Side-chain replacements in a nanobody against NusB

The nanobody covers a mostly helical surface of NusB, a transcription antitermination protein from Gammaproteobacteria. Aromatic and aliphatic side chains lie among glutamines there, next to a short loop in an acidic stretch.

Target sequence: MSNPRRQARRLAMQGLYQIQITGYESDGVLKQFLSGEYIGNADIPYFKELLTNVDKEESSLWKLVEPFLDRPVREIDPVERAILLIGSYEMAHRLDIPFRVVIAEGIELAKEFGAAESYRYVNSILDALKSYRDSDN

Starting binder sequence: EVQLVESGGGVVQPGGSLRLSCAASGFRISEYDRYWYRQAAGIERELIASIIFFGITAYVDSVKGRFTISRDNSENTMYLQMNSLRAEDTGLYYCAAHRFFSGGSLYYWGQGTLVTVSS

Computed backbone of the complex, before any changes:
Amino acid sequence: MSNPRRQARRLAMQGLYQIQITGYESDGVLKQFLSGEYIGNADIPYFKELLTNVDKEESSLWKLVEPFLDRPVREIDPVERAILLIGSYEMAHRLDIPFRVVIAEGIELAKEFGAAESYRYVNSILDALKSYRDSDN
Amino acid sequence: EVQLVESGGGVVQPGGSLRLSCAASGFRISEYDRYWYRQAAGIERELIASIIFFGITAYVDSVKGRFTISRDNSENTMYLQMNSLRAEDTGLYYCAAHRFFSGGSLYYWGQGTLVTVSS
């Protein structure tokens, strides 16, 4: 069993994936996760934050990620999309989380849920995003 | 050959139950997101239940609490248990499977099984 924040990221990735595939509203997906047996030891406030805010800010998060992508977002694996959105959210809005932790957690999600090479792609993109923390401009 | 085949449809009284099956051949359905859709006459096909490849389920509000999607990966099959059936549940029920491949999404569809709820 992973630590509560890792479990929260795990559930957020699964919820964002579900939103992408089904088109259901994030509030409805959140309710289903909270009422089910999926929660485990998750940090529930952090799970809610990630799922709700990443969904609401998706367009702005993609604007941060797009300069580093090699293809349109729609051609990226939905698992990778969800991971990149969570990672970019943490890079931009959770400065209390070290960027090395953001990258490592994204890699772990990609290893668990993605294709065999997904972690390399996720690593490449999230590593590039650390430049936003080093720059004031 | 890749196929999804629905079965289990039929005529049932209001308040009754039916169990639909969707058997996959030519691919491992456990690697796919799995769906049930229904289509009443003159209406667009509606997604009513899903089970995502990592096991999480979702339902449209009109069936929540009455319908349950499940799977048997060892038999390459998924199911829809339909309880407390109502006249508005009448329609053609389709199963579908979805997986993302490099560069895009791939969907497979069954041919449908008819459910009629009438007294």
């Amino acid at each position: 069993m992973s630590n509560p924040r890792r479990q929260a990221r795990r559930l957020a990735m699964q919820g964002l994936y579900q939103i992408q595939i089904t088109g259901y509203e994030s509030d409805g997906v959140l309710k289903q996760f909270l009422s089910g047996e999926y929660i485990g030891n998750a940090d529930i406030p952090y799970f809610k934050e990630l799922l709700t805010n990443v969904d609401k800010e998706e367009s702005s998060l993609w604007k941060l990620v797009e300069p580093f992508l090699d293809r349109p977002v729609r051609e990226i694996d939905p698992v990778e999309r969800a991971i990149l959105l969570i990672g970019s959210y943490e890079m931009a809005h959770r400065l209390d989380i070290p960027f090395r932790v953001v990258i490592a957690e994204g890699i772990e999600l990609a290893k668990e849920f993605g294709a065999a090479e997904s972690y390399r792609y996720v690593n490449s993109i999230l590593d590039a995003l650390k430049s936003y923390r080093d720059s004031d401009n | 050959e890749v196929q999804l085949v629905e079965s289990g449809g039929g005529v049932v009284q209001p308040g009754g139950s039916l169990r639909l099956s969707c058997a996959a051949s030519g691919f491992r359905i456990s690697e796919y997101d799995r769906y049930w859709y229904r289509q009443a006459a003159g209406i667009e096909r509606e997604l009513i239940a899903s089970i995502i490849f990592f096991g999480i389920t979702a339902y449209v509000d009109s069936v929540k609490g009455r319908f349950t999607i499940s799977r048997d990966n060892s038999e390459n099959t998924m199911y829809l248990q339909m309880n407390s059936l109502r006249a508005e549940d009448t329609g053609l029920y389709y199963c579908a499977a979805h997986r993302f491949f490099s560069g895009g999404s791939l969907y497979y569809w069954g041919q449908g099984t008819l459910v009629t709820v009438s007294s």

All structures and outcomes here are computed, and none has been tested experimentally. Numbering runs sequentially along each chain and follows no antibody scheme. Each design modifies the current lead, initially the starting binder.

The first replacement, p.Ser50Gly, removes a CDR2 side chain that grazes the target's Thr22. Predicted binding favors the current lead by a wide margin. The variant cannot be placed reliably on NusB, so contacts offer no explanation, though glycine may make the strand too flexible.

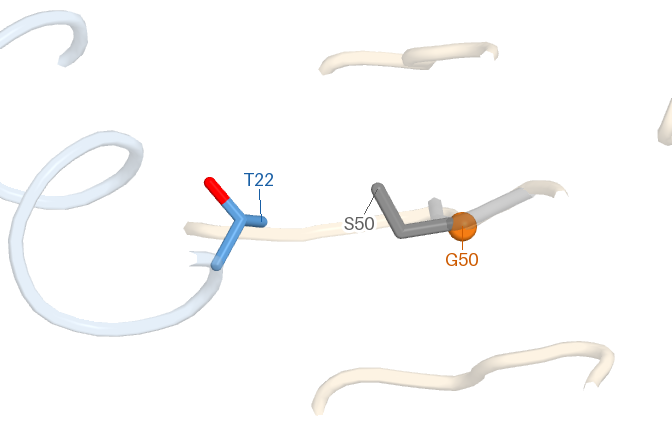
Replacement p.Ser50Gly overlaid on the earlier pose near target Thr22, with the old side chain gray, the new orange and target residues blue. Each close-up shows one of several predicted models, with close polar atoms joined by dashes; only those that persist from model to model count as bonds in the text.

Also in CDR2, p.Ile52Phe changes a residue resting against the target's Tyr17. The modelled grip is far tighter, and this design becomes the current lead. Phe52 keeps Tyr17 and reaches target Gln18 and Thr22, while binder Ala58 leaves target Tyr24. The broad ring probably covers this helix better than a branched side chain does.

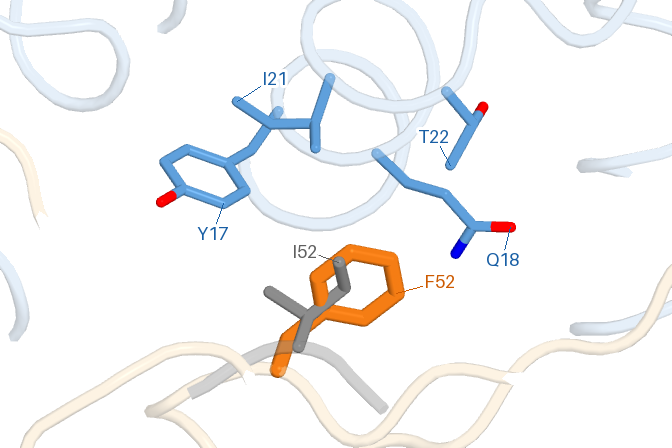
Replacement p.Ile52Phe with target Tyr17, Gln18, Ile21 and Thr22.

In CDR3, p.His98Ser shrinks a residue that brushes the target's Tyr17 and Ile21. The variant ranks higher for predicted binding and is carried forward. Ser98 makes no lasting target contact, but its loop rearranges. Binder Ser102 hydrogen-bonds to target Arg71, binder Gly103 forms a backbone hydrogen bond with target Glu75, and binder Phe100 trades target Ile76 and Asp77 for Ile21. The smaller residue may let the loop settle more favorably.

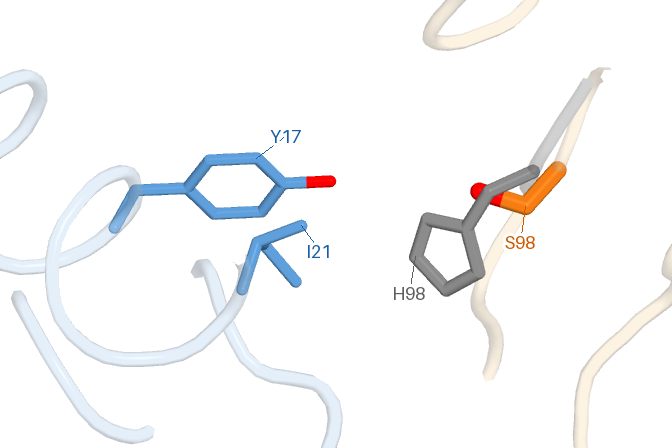
Replacement p.His98Ser with target Tyr17 and Ile21.

Further along CDR3, p.Ser105Trp enlarges a residue with no persistent target contact. Introducing it increases predicted affinity, and it joins the current lead. Trp105 lies against target Ile21 and Pro78, plausibly burying their nonpolar surfaces. Binder Phe100 moves from Ile21 to target Glu75, Ile76 and Asp77, while binder Phe52 loses target Thr22 and binder Ser102 loses its bond to Arg71.

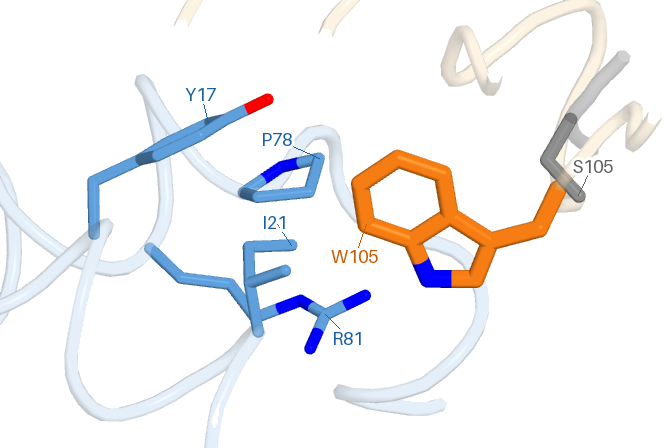
Replacement p.Ser105Trp with target Tyr17, Ile21, Pro78 and Arg81.

The pair p.Phe54Ser + p.Phe100Tyr alters two rings. In CDR2, Phe54 touches target Gln14, Tyr17 and Phe113, and in CDR3, Phe100 covers target Glu75 through Pro78. With both replacements present, the binder's hold is expected to loosen greatly. No dependable bound structure emerges. Lost aromatic packing is a possible cause, but this design cannot apportion the blame.

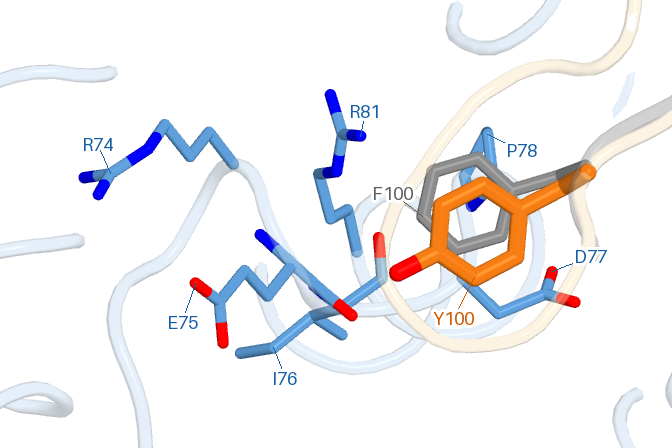
Replacement p.Phe100Tyr overlaid on the earlier pose, with target Arg74 through Pro78 and Arg81.

Next, p.Gly103Arg adds a long, positive side chain where CDR3 skims the target's Arg74 and Glu75. The computed outcome is essentially no change, so glycine stays. Arg103 forms a salt bridge with Glu75 but also lies against target Arg71, so attraction and repulsion may cancel.

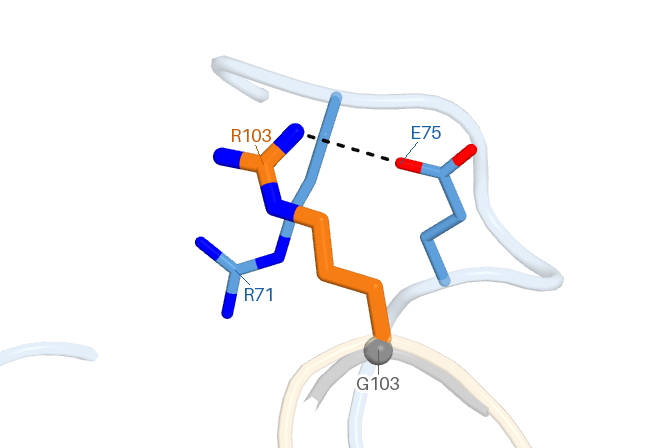
Replacement p.Gly103Arg with target Arg71 and Glu75.

With p.Phe100Ile, a branched side chain replaces the ring covering target Glu75 through Pro78. The current lead has a large advantage in predicted binding. Ile100 retains only Pro78, although binder Phe52 regains target Thr22. Hydrophobicity alone seems insufficient without a flat face to span the target loop.

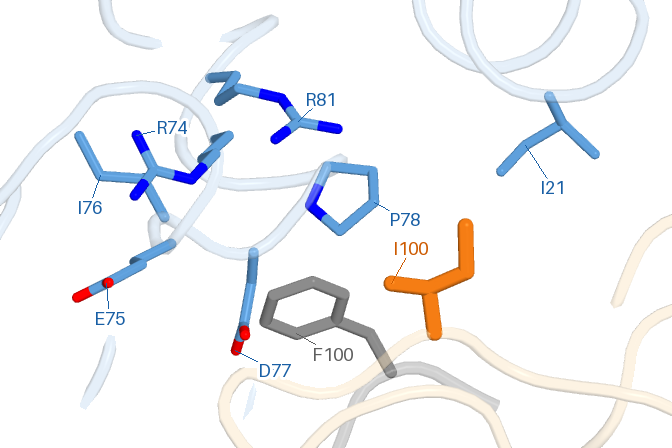
Replacement p.Phe100Ile with target Ile21, Arg74 through Pro78 and Arg81.

Back in CDR2, p.Ala58Val adds bulk to a residue touching the target's Gln18. The modelled grip is looser. Val58 contacts target Gln32 instead, binder Thr57 loses its backbone hydrogen bond to Gln32, and the binder's framework Leu47 leaves target Thr22. The extra methyl groups may push neighboring contacts apart.

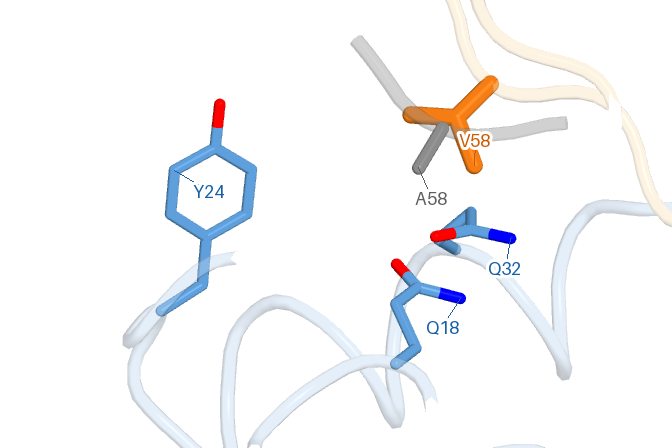
Replacement p.Ala58Val with target Gln18, Tyr24 and Gln32.

The design p.Phe52Arg + p.Gly103Ala changes the ring now against target Tyr17, Gln18 and Ile21, along with the glycine near target Arg74 and Glu75. It ranks far below the current lead for predicted binding, and its placement on the target is uncertain. Burying a charge at position 52 could be costly, as could restricting the loop at 103, but neither effect is isolated.

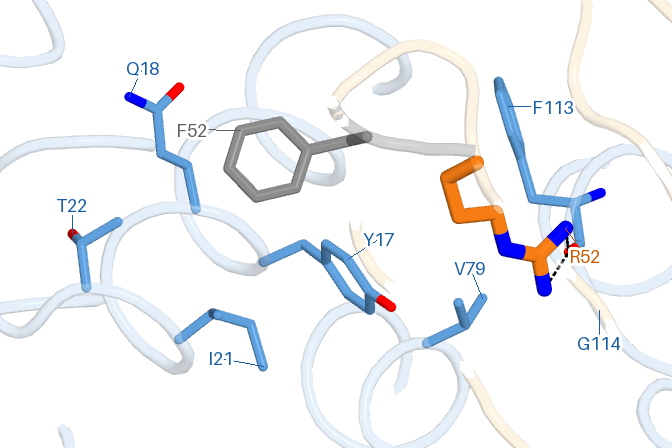
Replacement p.Phe52Arg with target residues including Tyr17, Gln18 and Ile21.

One position along, p.Phe53Arg exchanges a CDR2 ring that meets the target's Tyr17 and Val79. Introducing it decreases predicted affinity. Arg53 hydrogen-bonds to Tyr17, which apparently does not repay the lost nonpolar packing.

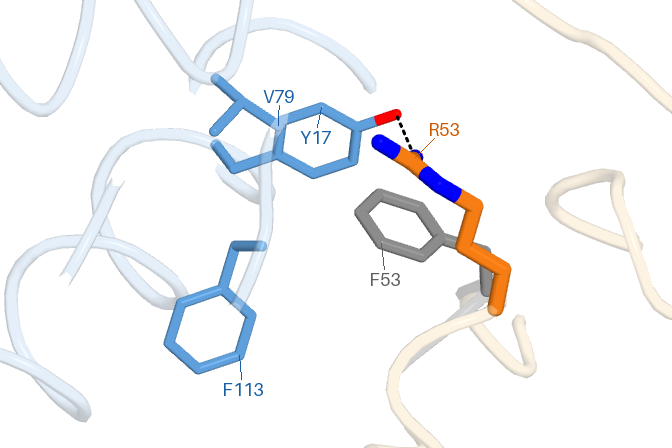
Replacement p.Phe53Arg with target Tyr17, Val79 and Phe113.

In p.Phe52His + p.Phe100Trp, other aromatics replace the ring on target Tyr17, Gln18 and Ile21 and the ring on target Glu75 through Pro78. With both present, the hold is predicted to loosen. His52 loses Tyr17, keeps the other two and hydrogen-bonds to Gln18, as does the backbone of binder Thr57. Trp100 touches the same residues as its predecessor. Losing Tyr17 may matter, but either replacement could be responsible.

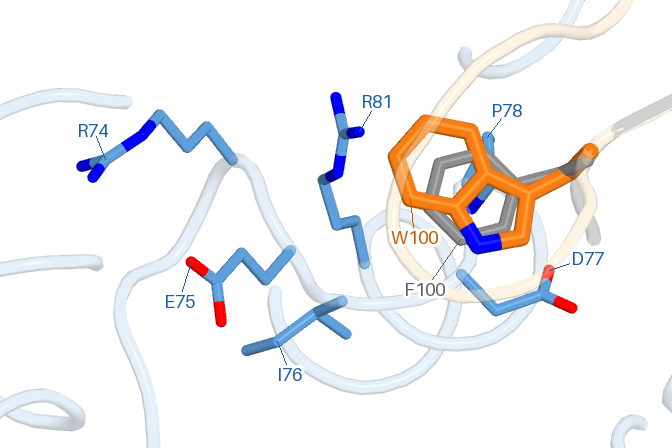
Replacement p.Phe100Trp with target Arg74 through Pro78 and Arg81.

On its own, p.Phe100Tyr adds a hydroxyl to the ring lying across target Glu75 through Pro78. The outcome is a decline in computed binding. Tyr100 keeps Ile76, Asp77 and Pro78, but swaps packing against Glu75 for a hydrogen bond to its backbone. That bond may not offset the cost of stripping water from the hydroxyl.

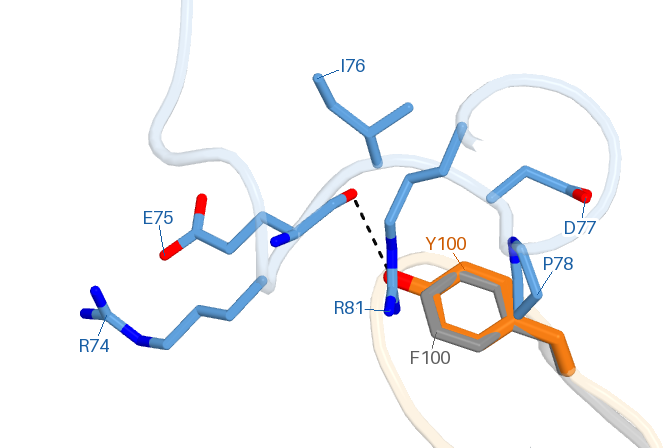
Replacement p.Phe100Tyr with target Arg74 through Pro78 and Arg81.

The replacement p.Phe54Thr puts a small polar residue where a ring meets target Gln14, Tyr17 and Phe113. Predicted binding strongly favors the current lead. Thr54 hydrogen-bonds to Gln14 and still touches Phe113, but loses Tyr17. It is probably too short to fill the space beside these target aromatics.

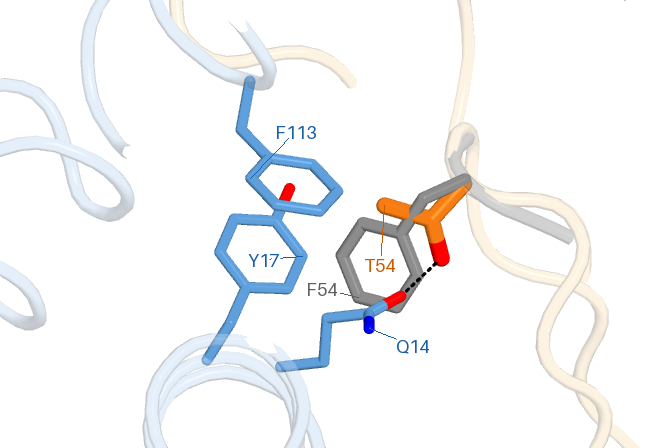
Replacement p.Phe54Thr with target Gln14, Tyr17 and Phe113.

The pair p.Arg34Met + p.Phe101Ile changes residues in CDR1 and CDR3, neither in sustained contact with NusB. The modelled grip is tighter, and both enter the current lead. The new residues make no lasting target contact either, so the contacts do not explain the gain, and neither replacement can be credited alone.

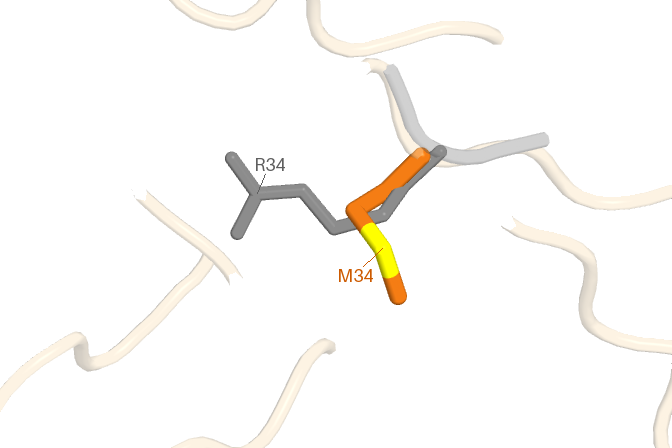
Replacement p.Arg34Met, with no target residue close enough to draw.

With p.Phe100Arg, a positive side chain replaces the ring on the target's acidic stretch, Glu75 through Pro78. The variant ranks far lower for predicted binding. Arg100 forms a salt bridge with Asp77 but keeps close packing only with Pro78, and binder Phe53 loses target Phe113. Covering this stretch seems to matter more than matching its charge.

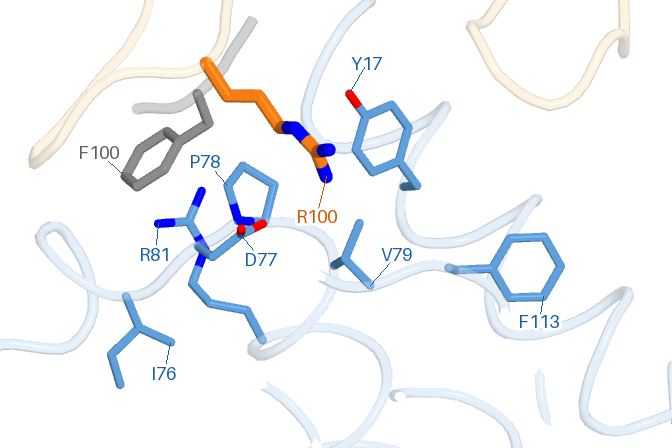
Replacement p.Phe100Arg with target residues including Ile76, Asp77, Pro78 and Phe113.

At the end of CDR2, p.Tyr59Met changes a residue in glancing contact with the target's Tyr24. The hold is expected to stay about the same, and tyrosine remains. Met59 touches Tyr24 just as lightly, suggesting a peripheral position.

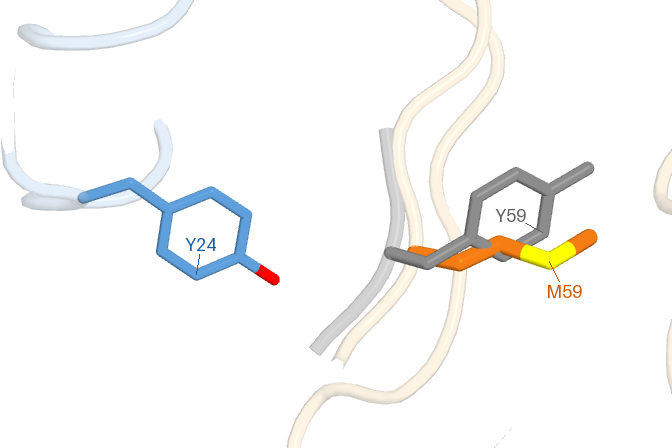
Replacement p.Tyr59Met with target Tyr24.

Also in CDR2, p.Ile56Phe enlarges a residue nestled against target Gln14, Phe33 and Tyr38. Computed binding shows no clear change, so the current lead stands. Phe56 keeps those partners and adds target Leu11, and binder Phe52 regains target Thr22. However, binder Thr57 loses a hydrogen bond to Tyr38 and binder Ala58 leaves target Gln18, so gains and losses may balance.

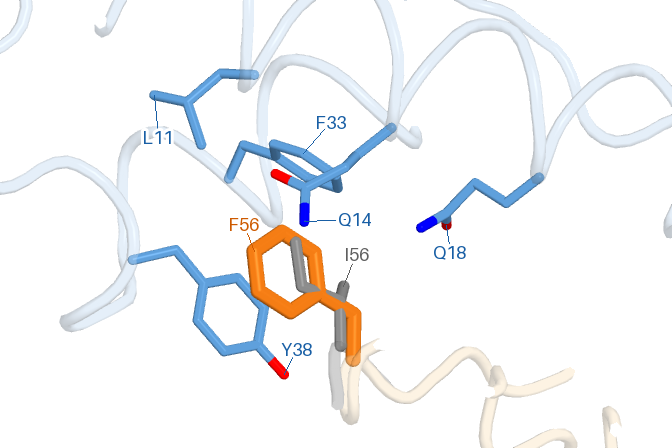
Replacement p.Ile56Phe with target Leu11, Gln14, Gln18, Phe33 and Tyr38.

The best design of the series carries p.Arg34Met + p.Ile52Phe + p.His98Ser + p.Phe101Ile + p.Ser105Trp. It ranks far above the start for predicted binding, and its interface is modelled with confidence.

Final binder sequence: EVQLVESGGGVVQPGGSLRLSCAASGFRISEYDMYWYRQAAGIERELIASIFFFGITAYVDSVKGRFTISRDNSENTMYLQMNSLRAEDTGLYYCAASRFISGGWLYYWGQGTLVTVSS

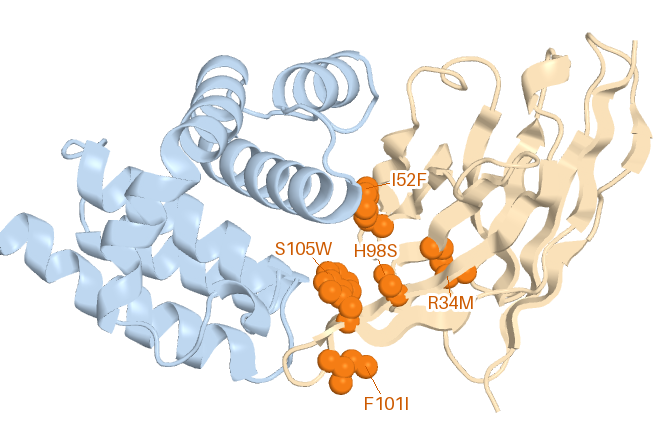
The whole final complex, with the target pale blue, the binder pale orange and side chains that differ from the start as orange spheres.

Against this surface, the predictions favor broad aromatic packing. Binder Phe52, Phe53 and Phe54 gather around target Tyr17, which also hydrogen-bonds to binder Asp33, while binder Trp105 covers target Ile21 and Pro78. At binder position 100, phenylalanine suits the target's Glu75 to Pro78 stretch better than isoleucine, tyrosine or arginine.

Elsewhere in the binder, the predictions favor serine at 50 and 98, alanine at 58, and Met34 with Ile101 as a pair. Positions 56, 59 and 103 tolerate the single replacements tried, without benefit. The changes to avoid are glycine at 50, added bulk at 58, and trading a well-seated phenylalanine for a polar or charged side chain, even one that makes a new hydrogen bond or salt bridge.